An arginine sits in a loop of the flagellar protein FlbD from Chloroflexota, offering a binder both a positive charge and a long side chain to lie against. Nearby are a second arginine, on a helix, and loops bearing a proline and a phenylalanine. Our binder is an antibody Fv aimed at this surface. Every structure and outcome here is a prediction, and nothing has been measured.

The target: MIRVTRFDGTVLFINANAIKSIQAAPDTIITLLNDQDRYMVRESRETVVQAILTYQRYVHQPLSGDATTAMERFILDAQSDINE

The starting antibody: VH: EVQLLESGGGLVQPGGSLRLSCAASGFGPDTLMSSWVRQAPGKGLEWVSAIMDSDGSTYYADSVKGRFTISRDNSKNTLYLQMNSLRAEDTAVYYCARTELDDDEVHHLWGRGTLVTVSS VL: QSVLTQPPSVSAAPGQKVTISCSGSSSDLANYPFSWYQQLPGTAPKLLIYDNSDRASGIPDRFSGSKSGTSATLGITGLQTGDEADYYCGTGGSDGELRVFGGGTKLTVL

Numbering runs sequentially along each chain. Antibody residues are marked heavy-chain or light-chain, and unmarked residues belong to the target. A script picks the substitutions, and each candidate is compared with its parent, the best design so far.

## Larger rings

What does heavy-chain L101F do alongside light-chain Y32W? The leucine rests on R38 and the tyrosine on R42. The pair is predicted to be tolerated, and the parent stays. Phenylalanine also reaches Q23 and tryptophan keeps R42, so the extra bulk seems to fit without adding much.

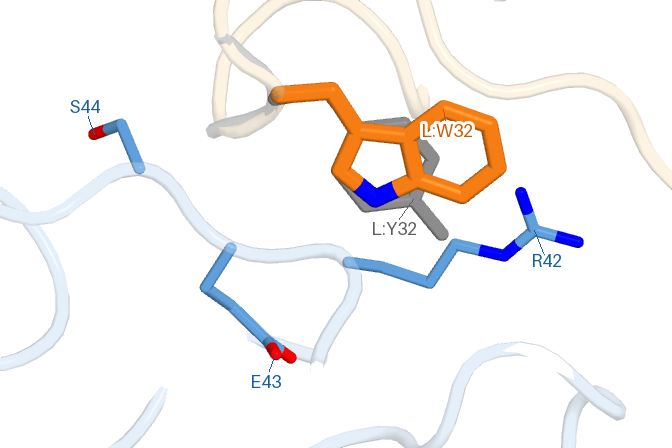
Light-chain Y32W near R42, E43 and S44, with the old side chain gray, the new one orange and the target blue. Each close-up shows one of several predicted models, with close polar atoms joined by dashes; the text goes by what most predictions agree on, which may be fewer bonds.

## Trimming the light chain

What about light-chain Y32S/Y50S/D95G? The first tyrosine lies against R42, the second against A24 and P26, and the aspartate only grazes R42. The modelled interface improves, making this the new parent. Light-chain S32 and G95 hardly meet the target, light-chain S50 keeps P26, and the heavy-chain V106 backbone gains a hydrogen bond to Q23. Smaller residues may let the antibody settle differently, though none can take sole credit.

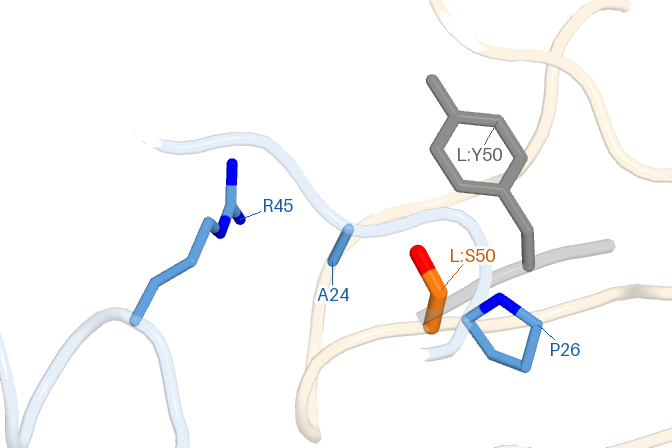
Light-chain Y50S beside A24, P26 and R45.

## Moving a charge

How does heavy-chain D30N fare with light-chain N31Q/S32D/D51Q? Heavy-chain D30 has no lasting contact. Light-chain N31 bonds backbone to backbone with S44 and touches T47, light-chain S32 brushes R42 and S44, and light-chain D51 meets A24 and forms a salt bridge with R45.

Predicted binding is about the same, so nothing is kept. Light-chain Q31 loses the S44 bond, while light-chain Q51 trades its salt bridge for hydrogen bonds to T28 and the P26 backbone. A new bridge from light-chain D32 to R42 may compensate.

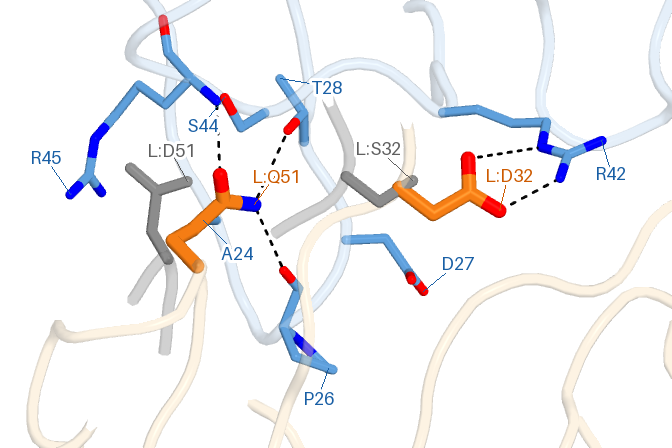
Light-chain D51Q/S32D among P26, T28, R42 and R45.

## Both sides of the site

Can the interface take heavy-chain M52F/Y59Q with light-chain N31Q/P33L? In the parent, methionine touches M40, tyrosine D8, asparagine S44 and T47, and proline S44. Predicted binding is far weaker, and the set is dropped. No reliable pose emerges, so contacts cannot reveal which substitution matters.

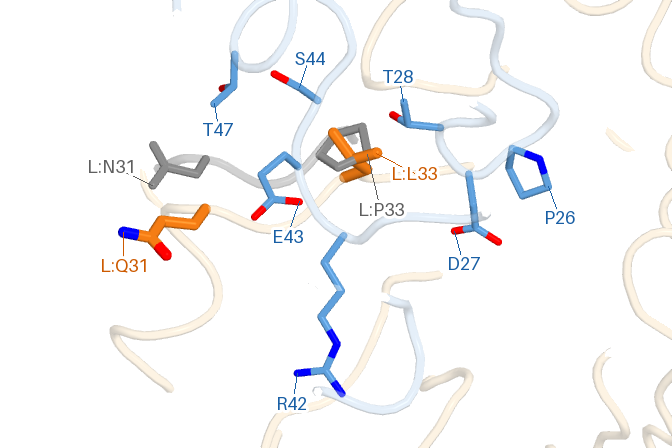
Light-chain P33L/N31Q near R42, S44 and T47.

## Two asparagines and a ring

What follows from heavy-chain L32N/E105F with light-chain S50N? The leucine sits on I29, the glutamate skims Q23, and the serine meets P26. These are predicted to be severely damaging and are discarded. The model cannot place the antibody with confidence; putting polar asparagine against hydrophobic I29 is one possible cost.

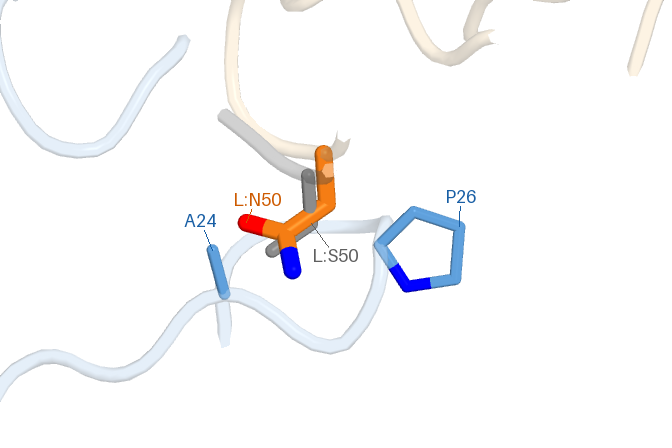
Light-chain S50N next to A24 and P26.

## Tryptophan beside glycine

What happens with heavy-chain D53W and light-chain S32W/P33G/L98P? The aspartate makes no steady contact, the serine brushes R42 and S44, the proline touches S44, and the leucine lies on F7. This candidate is predicted to bind better and becomes the parent.

Light-chain W32 spreads across T5, R42 and E43, and light-chain G33 bonds backbone to backbone with R42. Light-chain P98 keeps F7, while heavy-chain W53 stays off the target. Removing the proline frees a backbone NH, which plausibly helps. Tryptophan brought no gain when tried beside that proline, so context may matter.

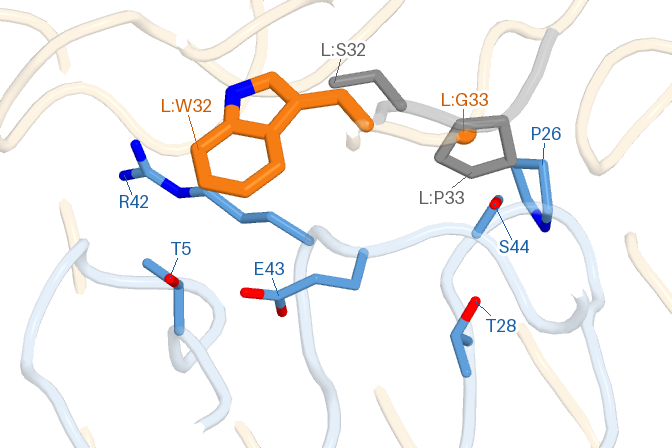
Light-chain P33G/S32W around T5, R42, E43 and S44.

## A tyrosine and a threonine

Where does heavy-chain Y59K/T99I lead? The tyrosine covers F7 and D8, and the threonine hydrogen-bonds to the A25 backbone. The modelled interface deteriorates sharply, and the parent stands. There is no trustworthy pose to inspect, but lysine lacks a ring for F7 and isoleucine lacks a hydroxyl for A25, so either could contribute.

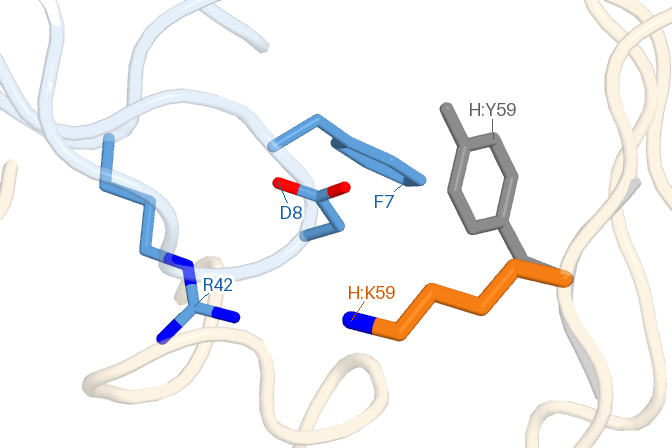
Heavy-chain Y59K, laid onto the parent's pose, near F7, D8 and R42.

## Across the light chain

Is there room for light-chain N31T/S50Y/D51E/G92I? The old residues meet S44 and T47, P26, the stretch around R45, and the fringe of R42, respectively. The set is predicted to destabilize the complex greatly and is left behind. Three of the four add bulk, so crowding is conceivable, though no convincing pose exists to check.

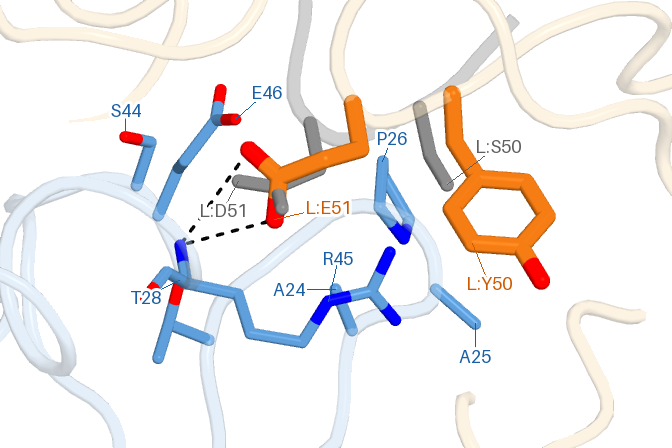
Light-chain D51E/S50Y near A24, P26, S44 and R45.

## Branched side chains

What comes of heavy-chain H108N with light-chain N31L/G33I? The histidine lies over A25 and P26, while the asparagine and glycine make backbone bonds to S44 and R42. The candidate is predicted to bind much worse and goes no further.

Both bonds survive, and light-chain I33 even adds contacts with D27, T28 and S44. Heavy-chain N108, however, scarcely reaches A25 and P26. Losing the ring there may outweigh the gains, or the isoleucine may crowd its neighbours.

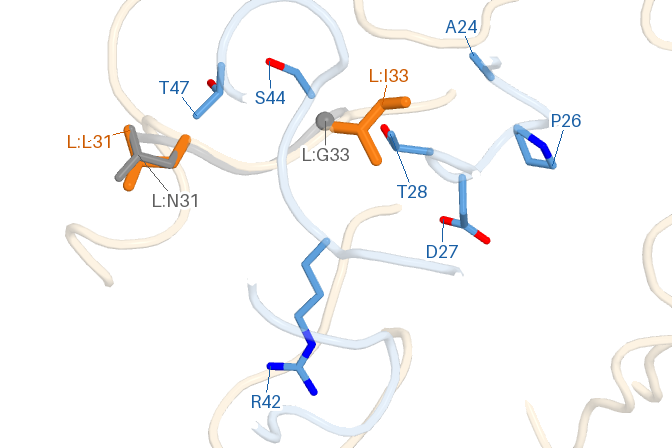
Light-chain G33I/N31L among D27, T28, R42, S44 and T47.

## Longer acids

Does R45 accept light-chain D51E/D54E/G92Y? Both aspartates form salt bridges with it, while the glycine only grazes R42. All three together are predicted to be tolerated, leaving the parent in place. The glutamates keep both bridges, suggesting some freedom in length. Light-chain Y92 reaches F7, D27 and R42, but light-chain G95 loses its backbone bond to R42, perhaps cancelling the benefit.

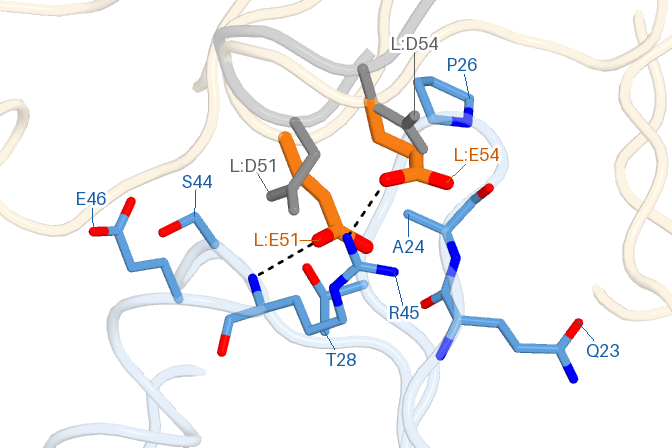
Light-chain D51E/D54E around R45, with A24 and S44 nearby.

## Histidine and alanine

How do heavy-chain T99H and light-chain P98A compare with the parent? The threonine bonds to the A25 backbone and the proline touches F7. Predicted binding is essentially unchanged, and neither is adopted. Histidine keeps the hydrogen bond and reaches P26 and M40, while alanine still meets F7. Preserving that bond, as isoleucine could not, may explain the tolerance.

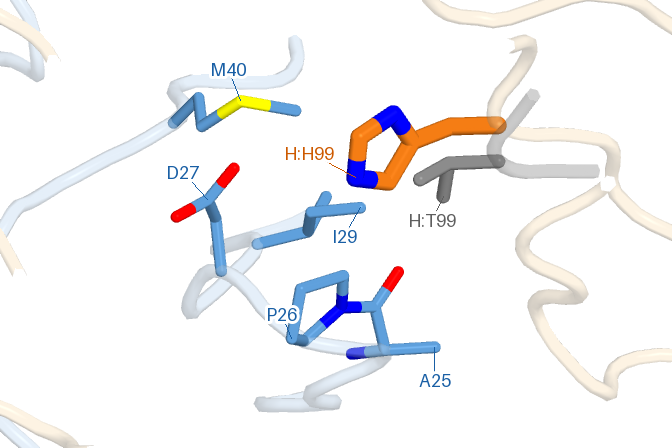
Heavy-chain T99H beside A25, P26 and M40.

## Flexible side chains

What is the effect of heavy-chain Y59E with light-chain N31Q/W32M? The tyrosine covers F7 and D8, the asparagine holds S44 and T47, and the tryptophan spans T5, R42 and E43. Predicted binding is weaker, so the parent remains.

Glutamine keeps the S44 bond, but methionine touches only R42, and light-chain G33 loses its backbone bond there. Glutamate still meets F7 and D8, now placing acid beside acid. Repulsion and reduced coverage could both contribute.

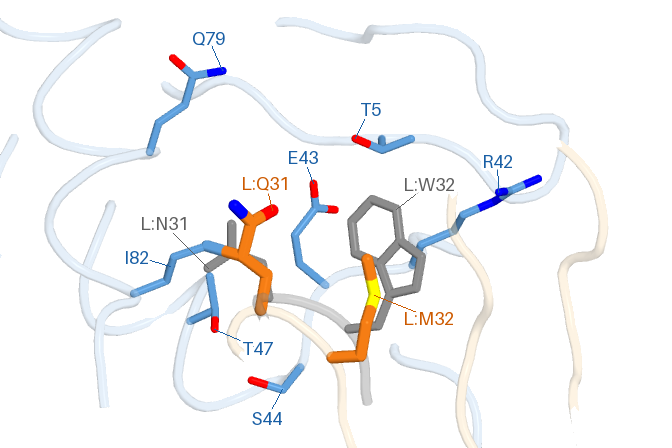
Light-chain N31Q/W32M near T5, R42, E43, S44 and T47.

## Exchanging a ring

What does heavy-chain D55E/H108F change? The aspartate has no steady partner, and the histidine rests on A25 and P26. The pair is predicted to be advantageous and forms the new parent. Phenylalanine covers the same residues, and heavy-chain V106 regains a backbone bond to Q23. Since the glutamate stays off the target, the likelier cause is a nonpolar ring suiting a nonpolar patch, though it is not tested alone.

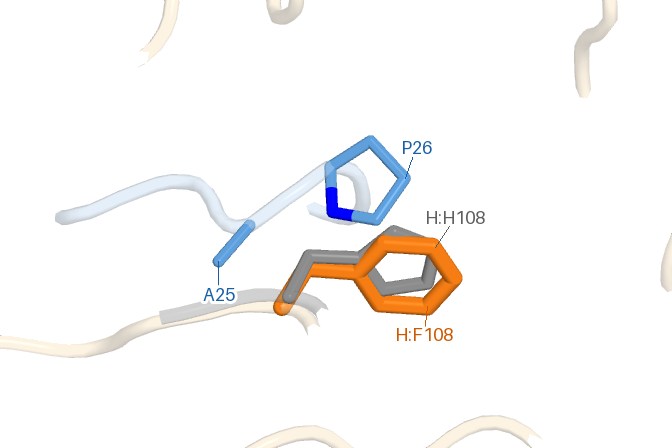
Heavy-chain H108F over A25 and P26.

## More hydrophobic bulk

How does the site respond to heavy-chain E105L/V106F with light-chain R99W? The glutamate skims Q23, the valine nestles among Q23, A24, A25 and I29, and the arginine pairs with D27. The modelled interface holds level, and the parent is retained. Phenylalanine keeps the backbone bond to Q23 but trades A24 and A25 for R38. Tryptophan hydrogen-bonds to D27 and lies against it, apparently making up for the salt bridge.

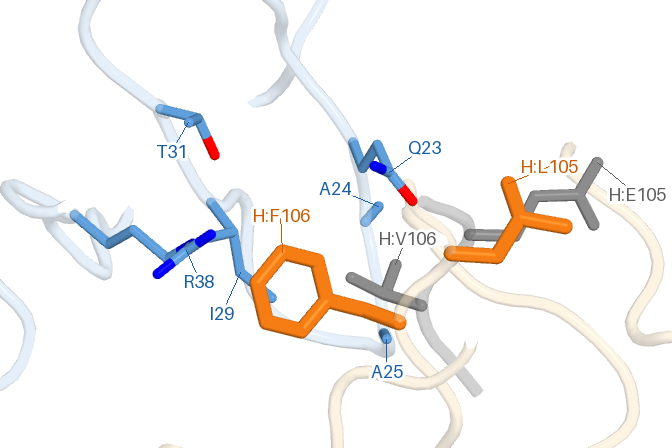
Heavy-chain V106F/E105L near Q23, A25, I29 and R38.

## Within the third heavy-chain loop

What about heavy-chain L101H/V106I/F108L? The leucine brushes R38, the valine contacts Q23, A24, A25 and I29, and the phenylalanine covers A25 and P26. This version is predicted to bind worse and is set aside. Isoleucine keeps only Q23 and A25, the new leucine hardly reaches P26, and heavy-chain D104 and I106 lack the parent's backbone bonds to Q23. The loop appears to sit less snugly.

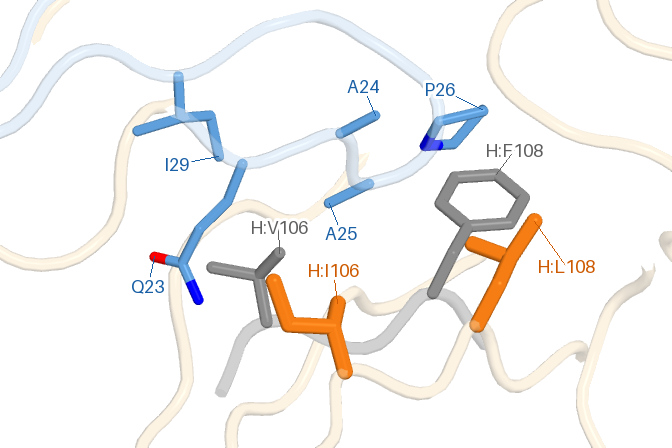
Heavy-chain V106I/F108L beside Q23, A25, P26 and I29.

## The third loop of each chain

What results from heavy-chain F108N with light-chain G95D/P98L? The phenylalanine lies on A25 and P26, the glycine's backbone bonds to R42, and the proline meets F7. The trio is predicted to be very damaging and is not kept.

Asparagine still touches its patch, and leucine adds D8 and a backbone bond to R42. Aspartate, though, loses steady contact, and heavy-chain A50 and Y59 slip off F7. The missing ring and glycine are both suspects.

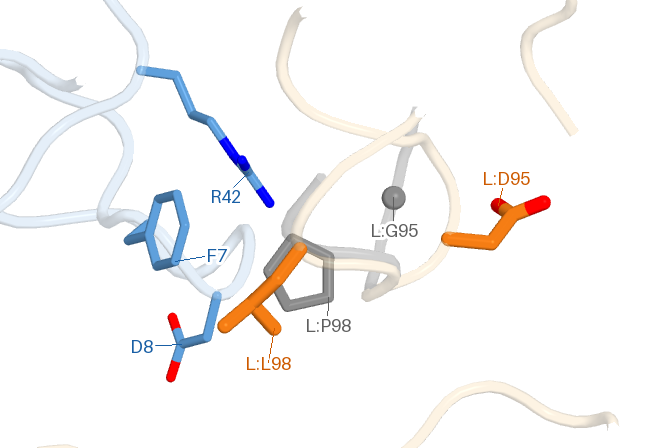
Light-chain P98L/G95D near F7, D8 and R42.

## Charge and size together

Can heavy-chain M33L/F108K be combined with light-chain D51E/G93W? The methionine touches F7 and M40, the phenylalanine A25 and P26, the aspartate R45, and the glycine's backbone R42. The modelled interface deteriorates badly, with no dependable pose, so the parent stays. The glutamate was tolerated in another combination, which points toward lysine on a nonpolar patch, tryptophan replacing glycine, or the lost methionine.

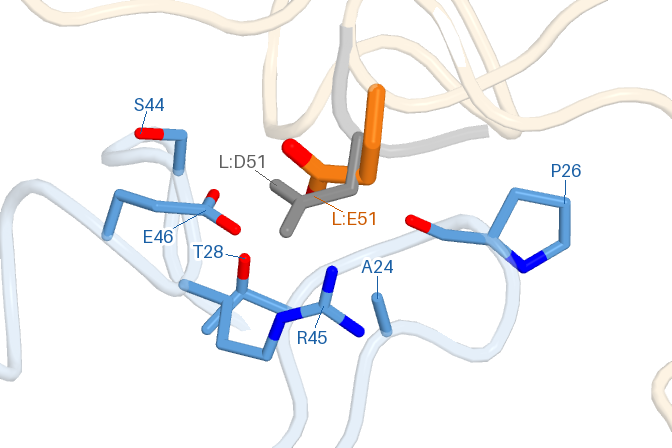
Light-chain D51E near A24, S44 and R45.

## Tyrosine and valine

What does light-chain S50Y/E97V do? The serine touches P26, and the glutamate's backbone bonds to R42. Predicted binding is much weaker, and both are rejected. Tyrosine meets P26 while light-chain S35 loses it, and valine contacts F7 in place of the R42 bond. Crowding at P26 would fit the other results at this position, but the lost bond could matter too.

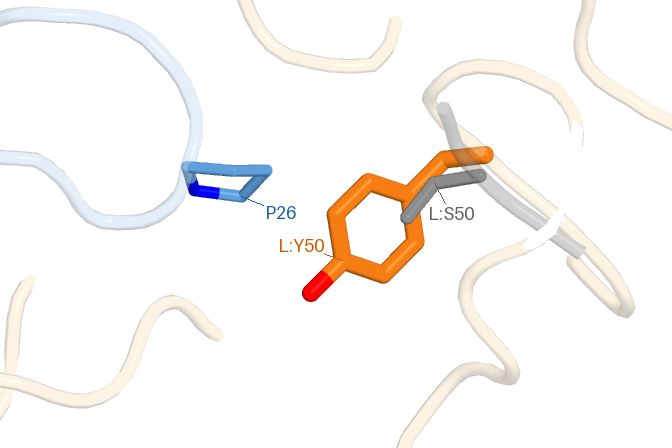
Light-chain S50Y beside P26, with the parent laid onto the new pose.

## The resulting antibody

The best design carries heavy-chain D53W/D55E/H108F and light-chain Y32W/P33G/Y50S/D95G/L98P. It is predicted to bind far better than the start, with moderate confidence in the modelled interface.

Its sequence: VH: EVQLLESGGGLVQPGGSLRLSCAASGFGPDTLMSSWVRQAPGKGLEWVSAIMWSEGSTYYADSVKGRFTISRDNSKNTLYLQMNSLRAEDTAVYYCARTELDDDEVHFLWGRGTLVTVSS VL: QSVLTQPPSVSAAPGQKVTISCSGSSSDLANWGFSWYQQLPGTAPKLLISDNSDRASGIPDRFSGSKSGTSATLGITGLQTGDEADYYCGTGGSGGEPRVFGGGTKLTVL

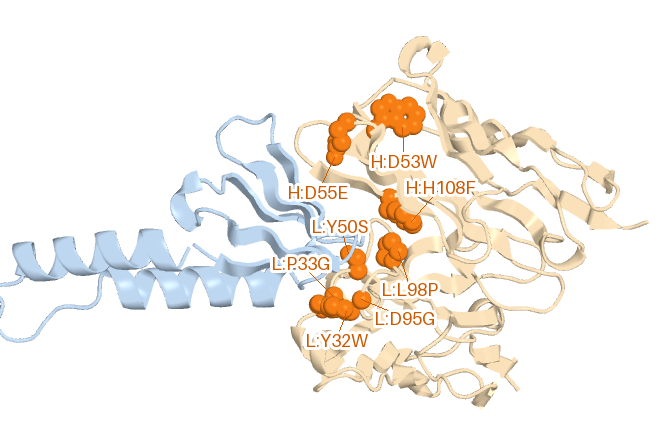
The whole final complex, with the target pale blue, the antibody pale orange and side chains that differ from the start as orange spheres.

## What FlbD wants

Because substitutions always come in groups, single-position preferences are inferences. Over A25 and P26, the predictions favor a ring at heavy-chain 108, preferably phenylalanine, with small serine at light-chain 50. Around R42 and S44, they favor tryptophan at light-chain 32, glycines at light-chain 33, 93 and 95, and intact backbone bonds from light-chain 31 and 97.

R45 pairs with acids of either length at light-chain 51 and 54, although glutamine at the former is tolerated when another salt bridge appears. The A25 backbone suits a hydrogen-bond donor at heavy-chain 99, as D27 does at light-chain 99. F7, I29 and M40 are met by largely nonpolar side chains at heavy-chain 32, 33, 59 and 106.

The predictions argue against losing the ring at heavy-chain 108, enlarging light-chain 50, putting a charge at heavy-chain 59, and giving up backbone hydrogen bonds merely to add bulk.